# Editing a minibinder against probable chorismate pyruvate-lyase

The target is a probable chorismate pyruvate-lyase from Aquaspirillaceae.

Target sequence: MYAFPDWRAAPADDVPAALADWLGETGSLTERLVGLGRGFAVVVLAQHTAQAWPDECQALGLPANATVQLREVALTLDGVPYVFARSLCRQDSPVWTPVLARGSRSLGLTLFADSGMLRHPLQFITGQPAQLALLAQAQQACWPDLSGPLAARRSLFGAVNDALLVHEVFHPDLVTVSPP

Starting binder, the first template: MREISLEEFAELLKNPEFSRQFRRFYEFMLSQGGELLDLDVFIRRDDDGDRIIIVFLDSPNPNREFVALVRLR

Computed backbone of the complex, before any changes:
């Protein structure tokens, strides 16, 4: 059974400064990753309806065990995953369900290109994959051999009653990636 | 940010720096088993007036999405 995550307004004090800088990126994370000049690709890991986790229901203002539209991806550089992203919205969102169904092109265009979309403040967590469902999912999907803590962020986009909840879990080695 | 036409994209390909970076990106896609199915190209300017060109490439593999960013003065 996973603990209820304690989402905080700032990264934990023991997160290395270089990783905290990535976690706190207020611009487009996708543009920053692509800007490293490595081969960037998005690997789609899951796209289906699911029951939201308790903290996700709370963040979206949904009843416990609500059904959501879910999309999980790996953001890869030269074929290596460095960010696990989990995005969800209420099942029948007229705004977000079509966006999630169309993939990263539609999502990137909606969120970062020209949308003017309201972005809520970032929240952060660090912990052990065995204790937090988000981190366990990221480990299992992208980094099954990784031991030790993972750091993540989340934010809401759009209107309070019809938001997209986006999480990103960061591999600690992202900070070692240099331009070619 | 605005989407550019195929005609504008063809003009960008005449720029040697853009062409070199696009070729590198295309070769990366091929190395990942991709194939060019479709593309969308977007442009914006940064605070210094440089053009930021973002290229989305689709491939037949629905589980792979490729994105490049090229900065031109």
């Amino acid at each position: 059974m996973y603990a209820f995550p304690d989402w905080r307004a700032a990264p934990a004090d023991d997160v290395p400064a270089a990783l905290a800088d990535w976690l706190g990126e207020t611009g487009s994370l996708t543009e920053r990753l692509v800007g490293l000049g490595r081969g960037f690709a998005v690997v789609v890991l899951a796209q289906h309806t699911a029951q939201a986790w308790p903290d996700e229901c709370q963040a979206l203002g949904l009843p416990a065990n609500a059904t959501v539209q879910l999309r999980e991806v790996a953001l890869t550089l030269d074929g290596v995953p460095y960010v696990f992203a989990r995005s969800l919205c209420r099942q029948d969102s007229p705004v977000w369900t079509p966006v999630l169904a169309r993939g990263s092109r539609s999502l990137g265009l909606t969120l970062f290109a020209d949308s003017g979309m309201l972005r809520h403040p970032l929240q952060f967590i660090t912990g052990q994959p065995a204790q937090l469902a988000l981190l366990a999912q990221a480990q299992q999907a992208c980094w099954p051999d990784l031991s030790g803590p993972l750091a993540a962020r989340r934010s809401l986009f759009g209107a309070v009653n019809d938001a997209l909840l986006v999480h990103e879990v960061f591999h600690p080695d992202l900070v070692t990636v240099s331009p070619p | 940010m605005r989407e550019i036409s195929l005609e504008e994209f063809a003009e960008l390909l005449k720029n040697p720096e853009f062409s070199r970076q696009f070729r590198r990106f295309y070769e990366f896609m091929l190395s990942q088993g991709g194939e060019l199915l479709d593309l969308d190209v977007f442009i914006r300017r940064d605070d210094d007036g440089d053009r930021i060109i973002i290229v989305f490439l689709d491939s037949p593999n629905p589980n792979r999405e490729f994105v490049a960013l090229v900065r031109l003065r």

All structures and binding effects here come from computation, not measurement.

## Trial 1

Binder D40, in strand 1, forms a salt bridge with target R105, while L57, in strand 2, has no steady target contact. What do D40R and L57F do together?

Result: The predicted effect is positive, and the variant becomes the template. The salt bridge is gone, R40 just grazes target L109, and F57 brushes target R105. An acid at position 40 therefore seems dispensable, though either edit could account for the gain.

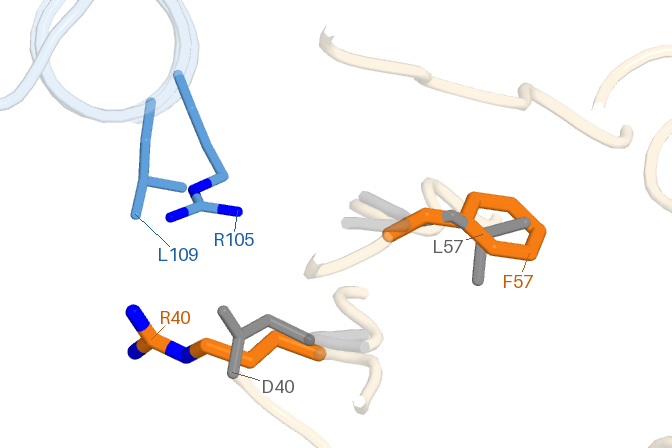
D40R and L57F, with old side chains in gray, new ones in orange, and target R105 and L109 in blue. In every panel, a dashed line is a polar contact in that particular model; the text goes by what most predictions agree on, which may be fewer bonds.

## Trial 2

Binder V67, in strand 3, rests against target V34 and F40, while V55, in strand 2, lies off the interface. How do V55M and V67I fare?

Result: The predicted loss is large, and the template stays. No reliable binding pose emerges. Both edits modestly enlarge a hydrophobic side chain, and there are no modelled contacts to explain why the pair costs so much.

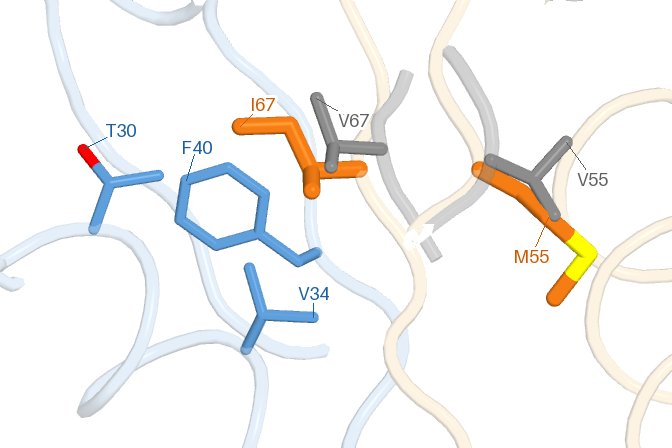
V67I and V55M, with target T30, V34 and F40.

## Trial 3

Binder N63, in a loop, and E65, in strand 3, form backbone hydrogen bonds with target V44 and V42, respectively. E65 also engages target R71 and S104, and binder F66 lies against target A41. What follows from N63F, E65R and F66D?

Result: The set is predicted to be strongly deleterious and is dropped. The binder cannot be placed with confidence. Reversing the charge beside target R71 and replacing a packing ring with an acid may both disturb the pairing of binder and target strands.

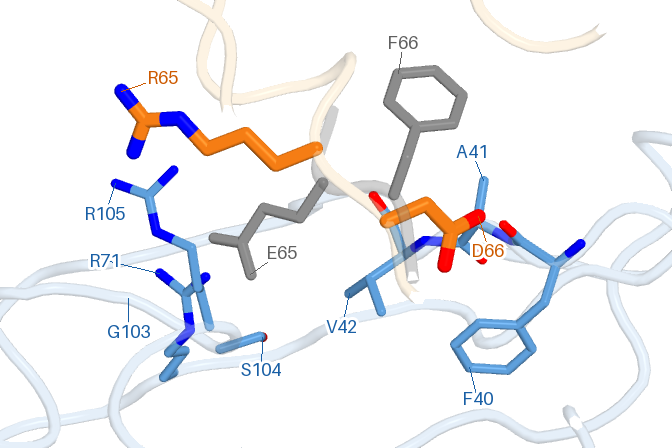
E65R and F66D, with target A41, V42, R71 and S104.

## Trial 4

Binder F28, in helix 2, sits against target G39, F40 and D78. In strand 2, F56 touches target L109 and D58 forms a salt bridge with target R105. What is the effect of F28Q, F56V and D58W?

Result: This variant is expected to be a weaker binder and is not kept. In a shifted pose, Q28 has no lasting contact, V56 only skims target S106 and L109, and W58 meets R105 without a charge pair. New packing of binder I54 on target L109 and N63 on target V44 apparently cannot replace two well-placed rings and a salt bridge.

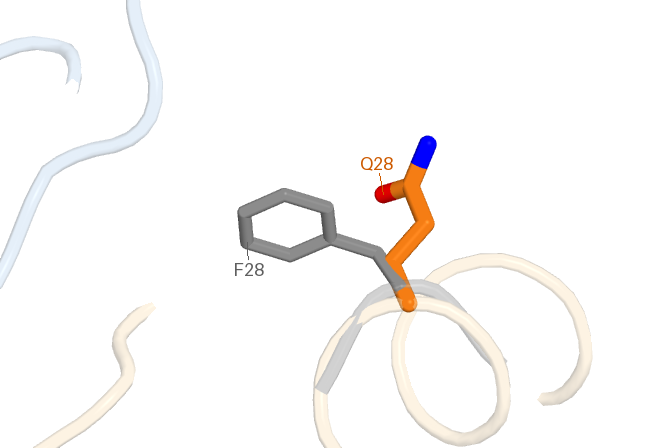
F28Q, with no target residue near enough to be drawn.

## Trial 5

In binder strand 3, A68 lightly touches target V34, and L69 lies against E31 and V34 of the same target helix. What happens with A68T and L69I?

Result: There is a predicted gain, and both edits enter the template. T68 still only grazes V34, while I69 contacts target T30 and E31. Binder R71 takes over from binder R44 in a salt bridge to E31. Binder E65 gains target V44, V67 loses target V34, and R40 nears the like-charged target R105. Both new residues are beta-branched, which may steady the strand.

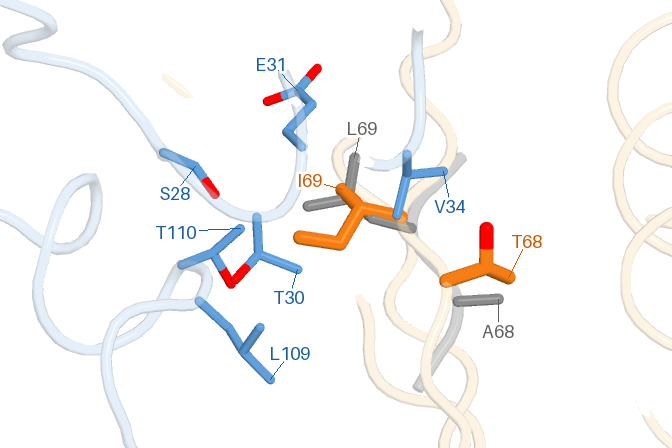
L69I and A68T, with target T30, E31 and V34.

## Trial 6

Binder V67 now packs against target F40, and binder R71 pairs with target E31. How do V67E and R71Q compare with the template?

Result: The predicted effect is negative, so the template stands. The pose moves: E67 makes hydrogen bonds to the backbone of target V42 and S106 and lies against R105, while Q71 only brushes target V34 and G35. Binder R20 and Q21 reach target G37, but N63 and E65 lose their backbone bonds to the target strand, and F28 leaves target G39. The altered strand pairing and lost salt bridge probably outweigh the new contacts.

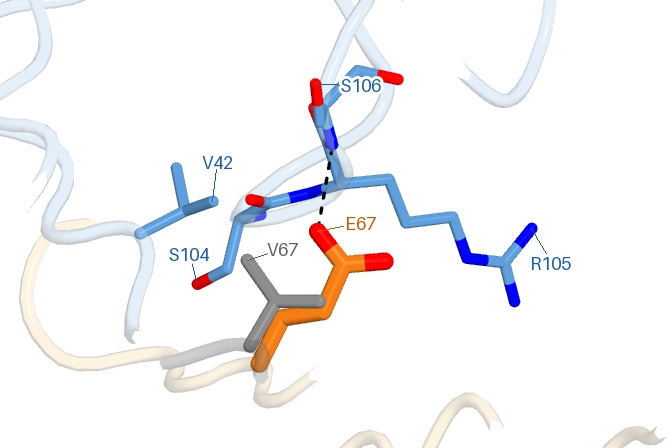
V67E, with target V42, S104, R105 and S106.

## Trial 7

Binder I52, in strand 2, has no steady partner on the target, F56 touches target S104 and R105, and I69 touches target T30 and E31. What do I52S, F56E and I69Y bring?

Result: They bring a large predicted loss and are discarded. In a changed pose, E56 forms a salt bridge with R105, Y69 covers target E31 and V34, and S52 grazes E31. Binder E65 loses its hold on target S104, and binder R44 replaces R71 opposite E31. Making two hydrophobic strand positions polar may cost more than a new charge pair returns.

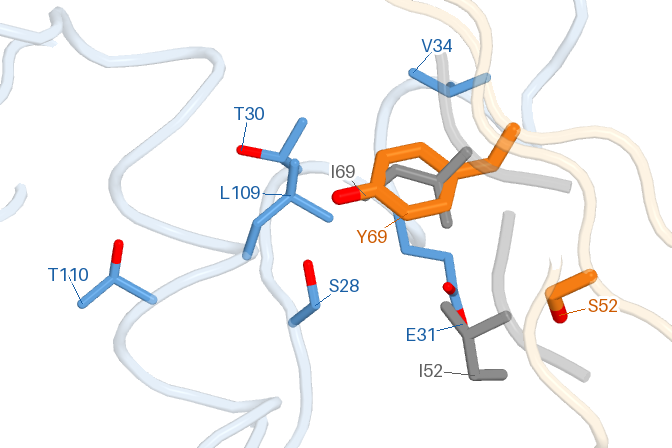
I69Y and I52S, with target T30, E31 and V34.

## Trial 8

Binder E65 bonds to target V42, R71 and S104 and touches V44. Its neighbours F66 and V67 rest on target A41 and F40. What is expected of E65Y, F66M and V67A?

Result: The variant is expected to be a much weaker binder and is set aside. It has no dependable pose. Tyrosine cannot form the glutamate's salt bridge, and the other edits remove a ring and shrink a hydrophobic side chain, which together likely loosen strand 3 from the target.

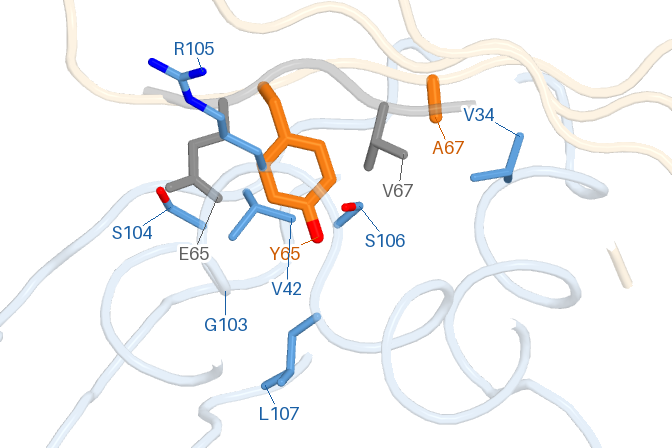
E65Y and V67A, with target V34, V42, S104 and R105.

## Trial 9

Binder R44, in strand 1, currently lacks a steady target contact. N63 bonds to the backbone of target V44, and V67 meets target F40. How does the design respond to R44Y, N63F and V67Y?

Result: The predicted effect is strongly negative, and the template is unchanged. No convincing complex is modelled. Bulky rings at positions 63 and 67 could crowd the paired strands, though the three edits cannot be separated.

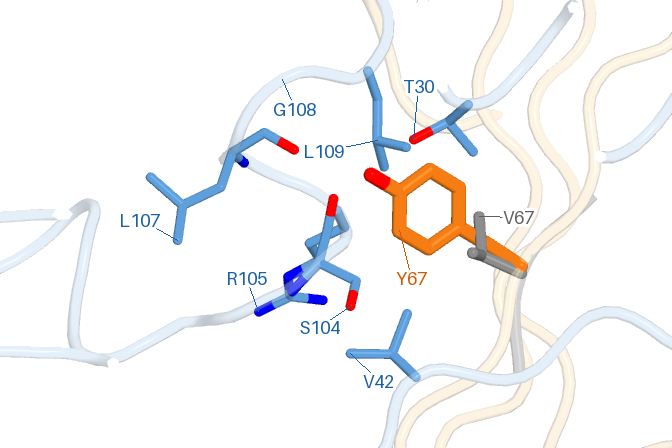
V67Y, with target T30, V42 and L109.

## Trial 10

Binder R44 has no stable target partner, R64 in strand 3 grazes target V42, and E65 engages target V42, V44, R71 and S104. What comes of R44K, R64Y and E65N?

Result: A large loss is predicted, and none of the edits is kept. The pose is uncertain. Asparagine is shorter than glutamate and uncharged, so losing the links to target R71 and S104 is a plausible contributor.

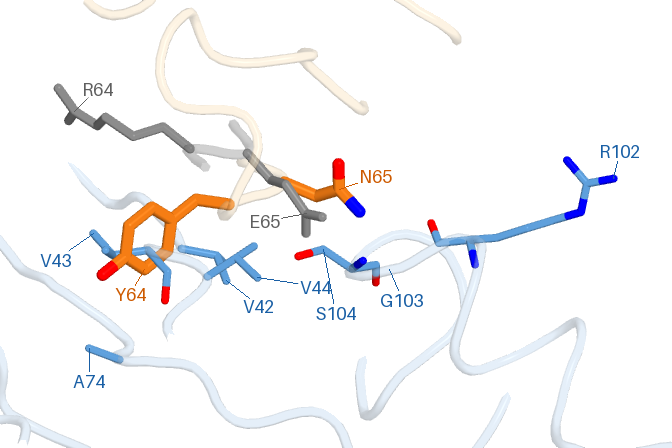
E65N and R64Y, with target V42, V43, V44 and S104.

## Trial 11

Binder R44 and I52 make no lasting target contact, and R64 only brushes target V42. Do R44M, I52T and R64Q matter?

Result: They are predicted to be highly deleterious and are rejected. No trustworthy pose remains, and the old contacts do not explain why. The edits might affect the binder's own sheet or its overall charge.

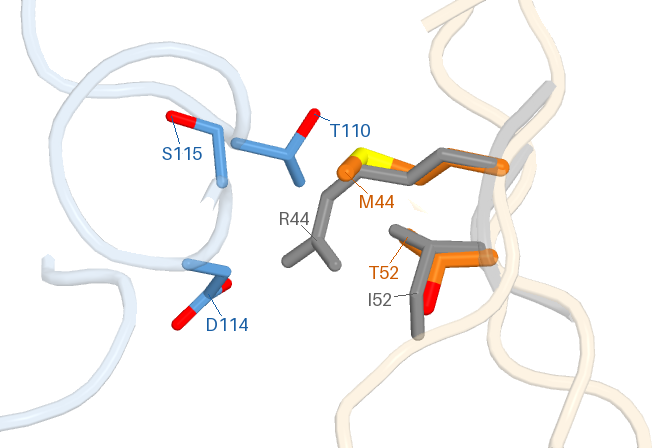
R44M and I52T, with target T110, D114 and S115.

## Trial 12

Binder F18 sits in helix 2 without a steady target contact. What does F18V do alone?

Result: It is predicted to be beneficial and joins the template. V18 also stays off the target, but the pose shifts. Binder R44 regains its salt bridge with target E31, R51 packs against E31, and the like-charged D46 comes close to it. Binder F56 leaves target R105, and E65 loses target V44 and R71. The benefit appears indirect, perhaps through repacking of the helix within the binder.

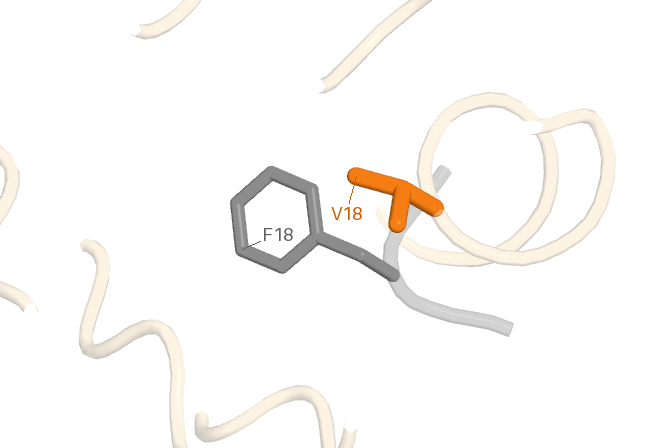
F18V, with no target residue close enough to show.

## Trial 13

Binder Q32, in helix 2, skims target D78 and G79, and F42, in strand 1, now has no steady target contact. V67 packs against target F40 and shares a backbone hydrogen bond with it. Where do Q32M, F42Y and V67I lead?

Result: They give a predicted gain, and all are carried forward. The contacts at these positions are essentially unchanged and offer no explanation. V67I was also part of the large predicted loss in trial 2, so its effect may depend on the surrounding sequence.

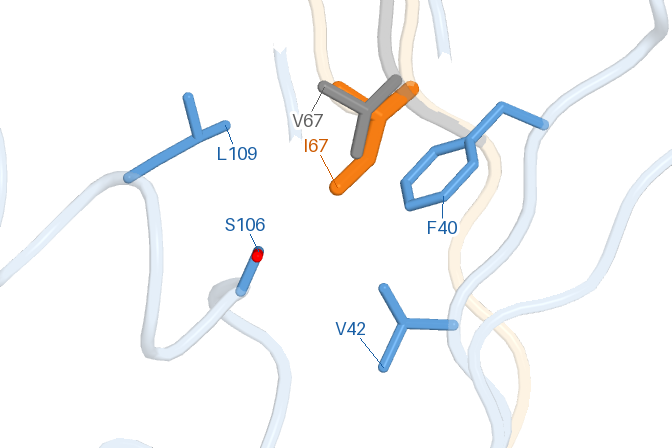
V67I, with target F40, V42, S106 and L109.

## Trial 14

Binder L37, in strand 1, lies off the interface. What is the effect of L37K?

Result: The variant is expected to bind far more weakly, so L37 stays. K37 makes no steady contact either, yet the pose changes. Binder R51 loses target E31, while M1 gains target L109, and F56 and D58 engage target R105. Leucine may support the binder's own packing in a way that charged lysine cannot.

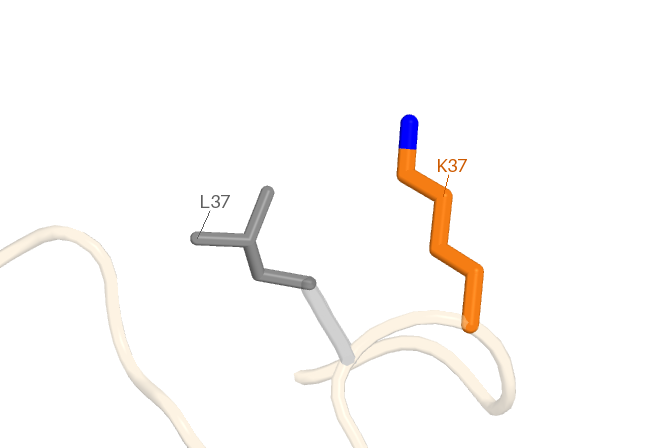
L37K, with no target residue within drawing range.

## Trial 15

Binder E3 in a loop, R24 in helix 2 and V55 in strand 2 all lack steady target contacts. How do E3K, R24K and V55M turn out?

Result: The predicted effect is positive, and this becomes the template. K24 forms a hydrogen bond with the backbone of target G37, while K3 and M55 stay off the target. As the pose adjusts, binder F56 settles on target L109, and D46 and R51 leave target E31. The lysine's bond may help anchor helix 2, but no edit is isolated. Both edits from trial 2 are now in the template, which again points to context.

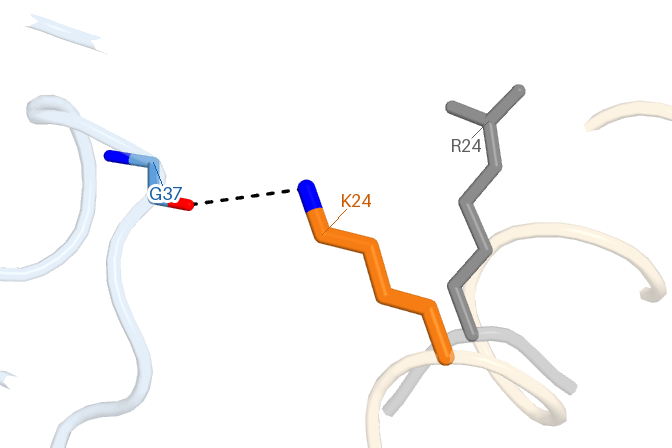
R24K, with target G37.

## Trial 16

Neither binder G34, in a loop, nor R40, in strand 1, holds a steady target contact. What happens with G34F and R40E?

Result: The predicted loss is large, and neither edit is retained. E40 forms a salt bridge with target R105, and F34 finds no target partner. As in trial 1, the design with an acid at position 40 fares worse despite that bridge. Replacing a flexible glycine may also strain the loop.

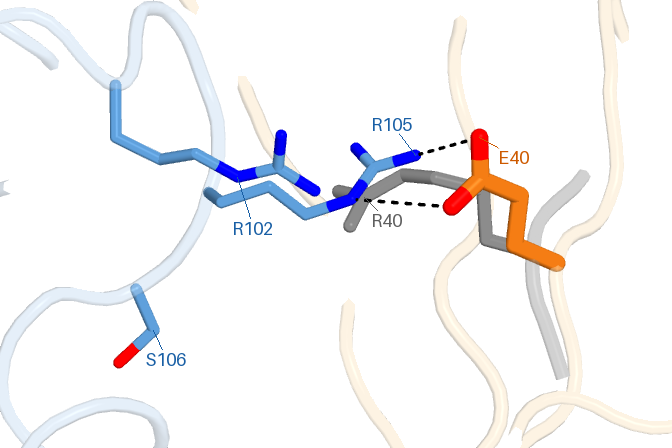
R40E, with target R102, R105 and S106.

## Trial 17

Binder F28 lies against target G39 and D78, and F56 against target L109. What do F28W and F56L change?

Result: The pair is predicted to be strongly deleterious, and both phenylalanines stay. W28 contacts target G39 and F40 but no longer D78, L56 merely brushes target S106, and binder K24 loses its bond to target G37. Tryptophan may be too bulky for these target loops, while leucine may be too small to reach L109.

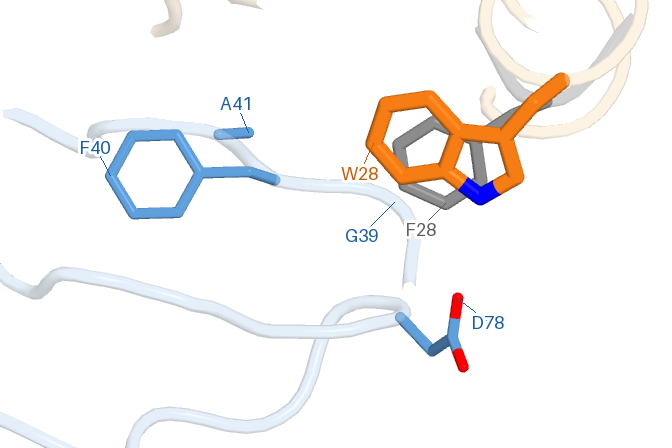
F28W, with target G39, F40, A41 and D78.

## Trial 18

Binder I43, in strand 1, has no lasting target contact, and I54, in strand 2, lightly touches target L109. How do I43E and I54M fare?

Result: A weaker binder is expected, so the template holds. M54 packs against target E31, and E43 stays off the target. Binder I67 gains target V34, but I69 loses E31 and K24 loses its bond to target G37. Methionine may displace I69, or the new charge may unsettle the binder's fold.

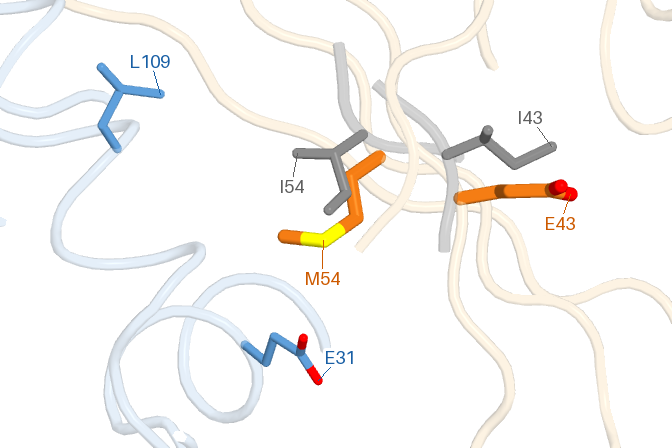
I54M and I43E, with target E31 and L109.

## The final design

The best design is the template from trial 15. It carries E3K, F18V, R24K, Q32M, D40R, F42Y, V55M, L57F, V67I, A68T and L69I. It is predicted to be a far stronger binder than the start, with a confidently modelled interface.

Final sequence: MRKISLEEFAELLKNPEVSRQFRKFYEFMLSMGGELLDLRVYIRRDDDGDRIIIMFFDSPNPNREFITIVRLR

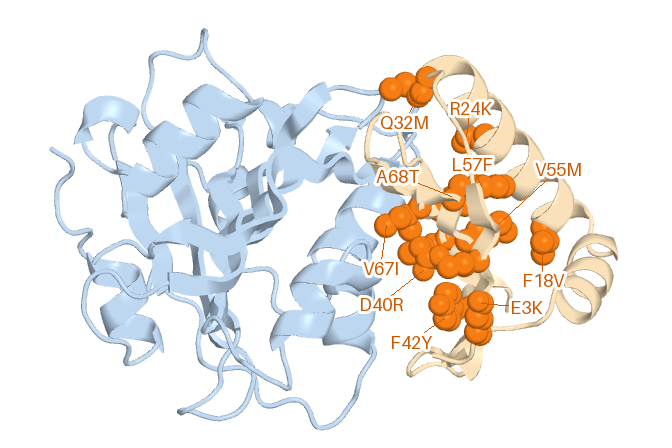
The final complex, with the target in pale blue, the binder in pale orange, and side chains that differ from the start as orange spheres.

## What this target wants from a binder

The predictions favor a binder strand paired with the target strand from F40 to V44. Binder N63, E65 and I67 make backbone hydrogen bonds with target V44, V42 and F40, respectively, while binder R64 and F66 cover target V43 and A41. The favored pattern keeps glutamate at 65 and phenylalanine at 66, with branched hydrophobic residues at 67, against target F40 and L109, and at 69, against target E31 and V34.

Around that strand, the predictions favor phenylalanine at binder 28, against target G39 and D78, and at 56, against target L109. Binder K24 donates a hydrogen bond to target G37, and M32 and M1 add packing on target G79 and A113. Salt bridges join binder R44 to target E31 and binder D58 to target R105.

The predictions disfavor every tested set that replaces binder F28, F56 or any of N63 to F66, or that makes position 67 tiny, acidic or aromatic, although these edits all come in groups. They also disfavor polar or charged replacements for binder L37, I43 and I52, which probably support the fold. A new salt bridge to target R105, from position 40 or 56, is not enough to secure a predicted gain.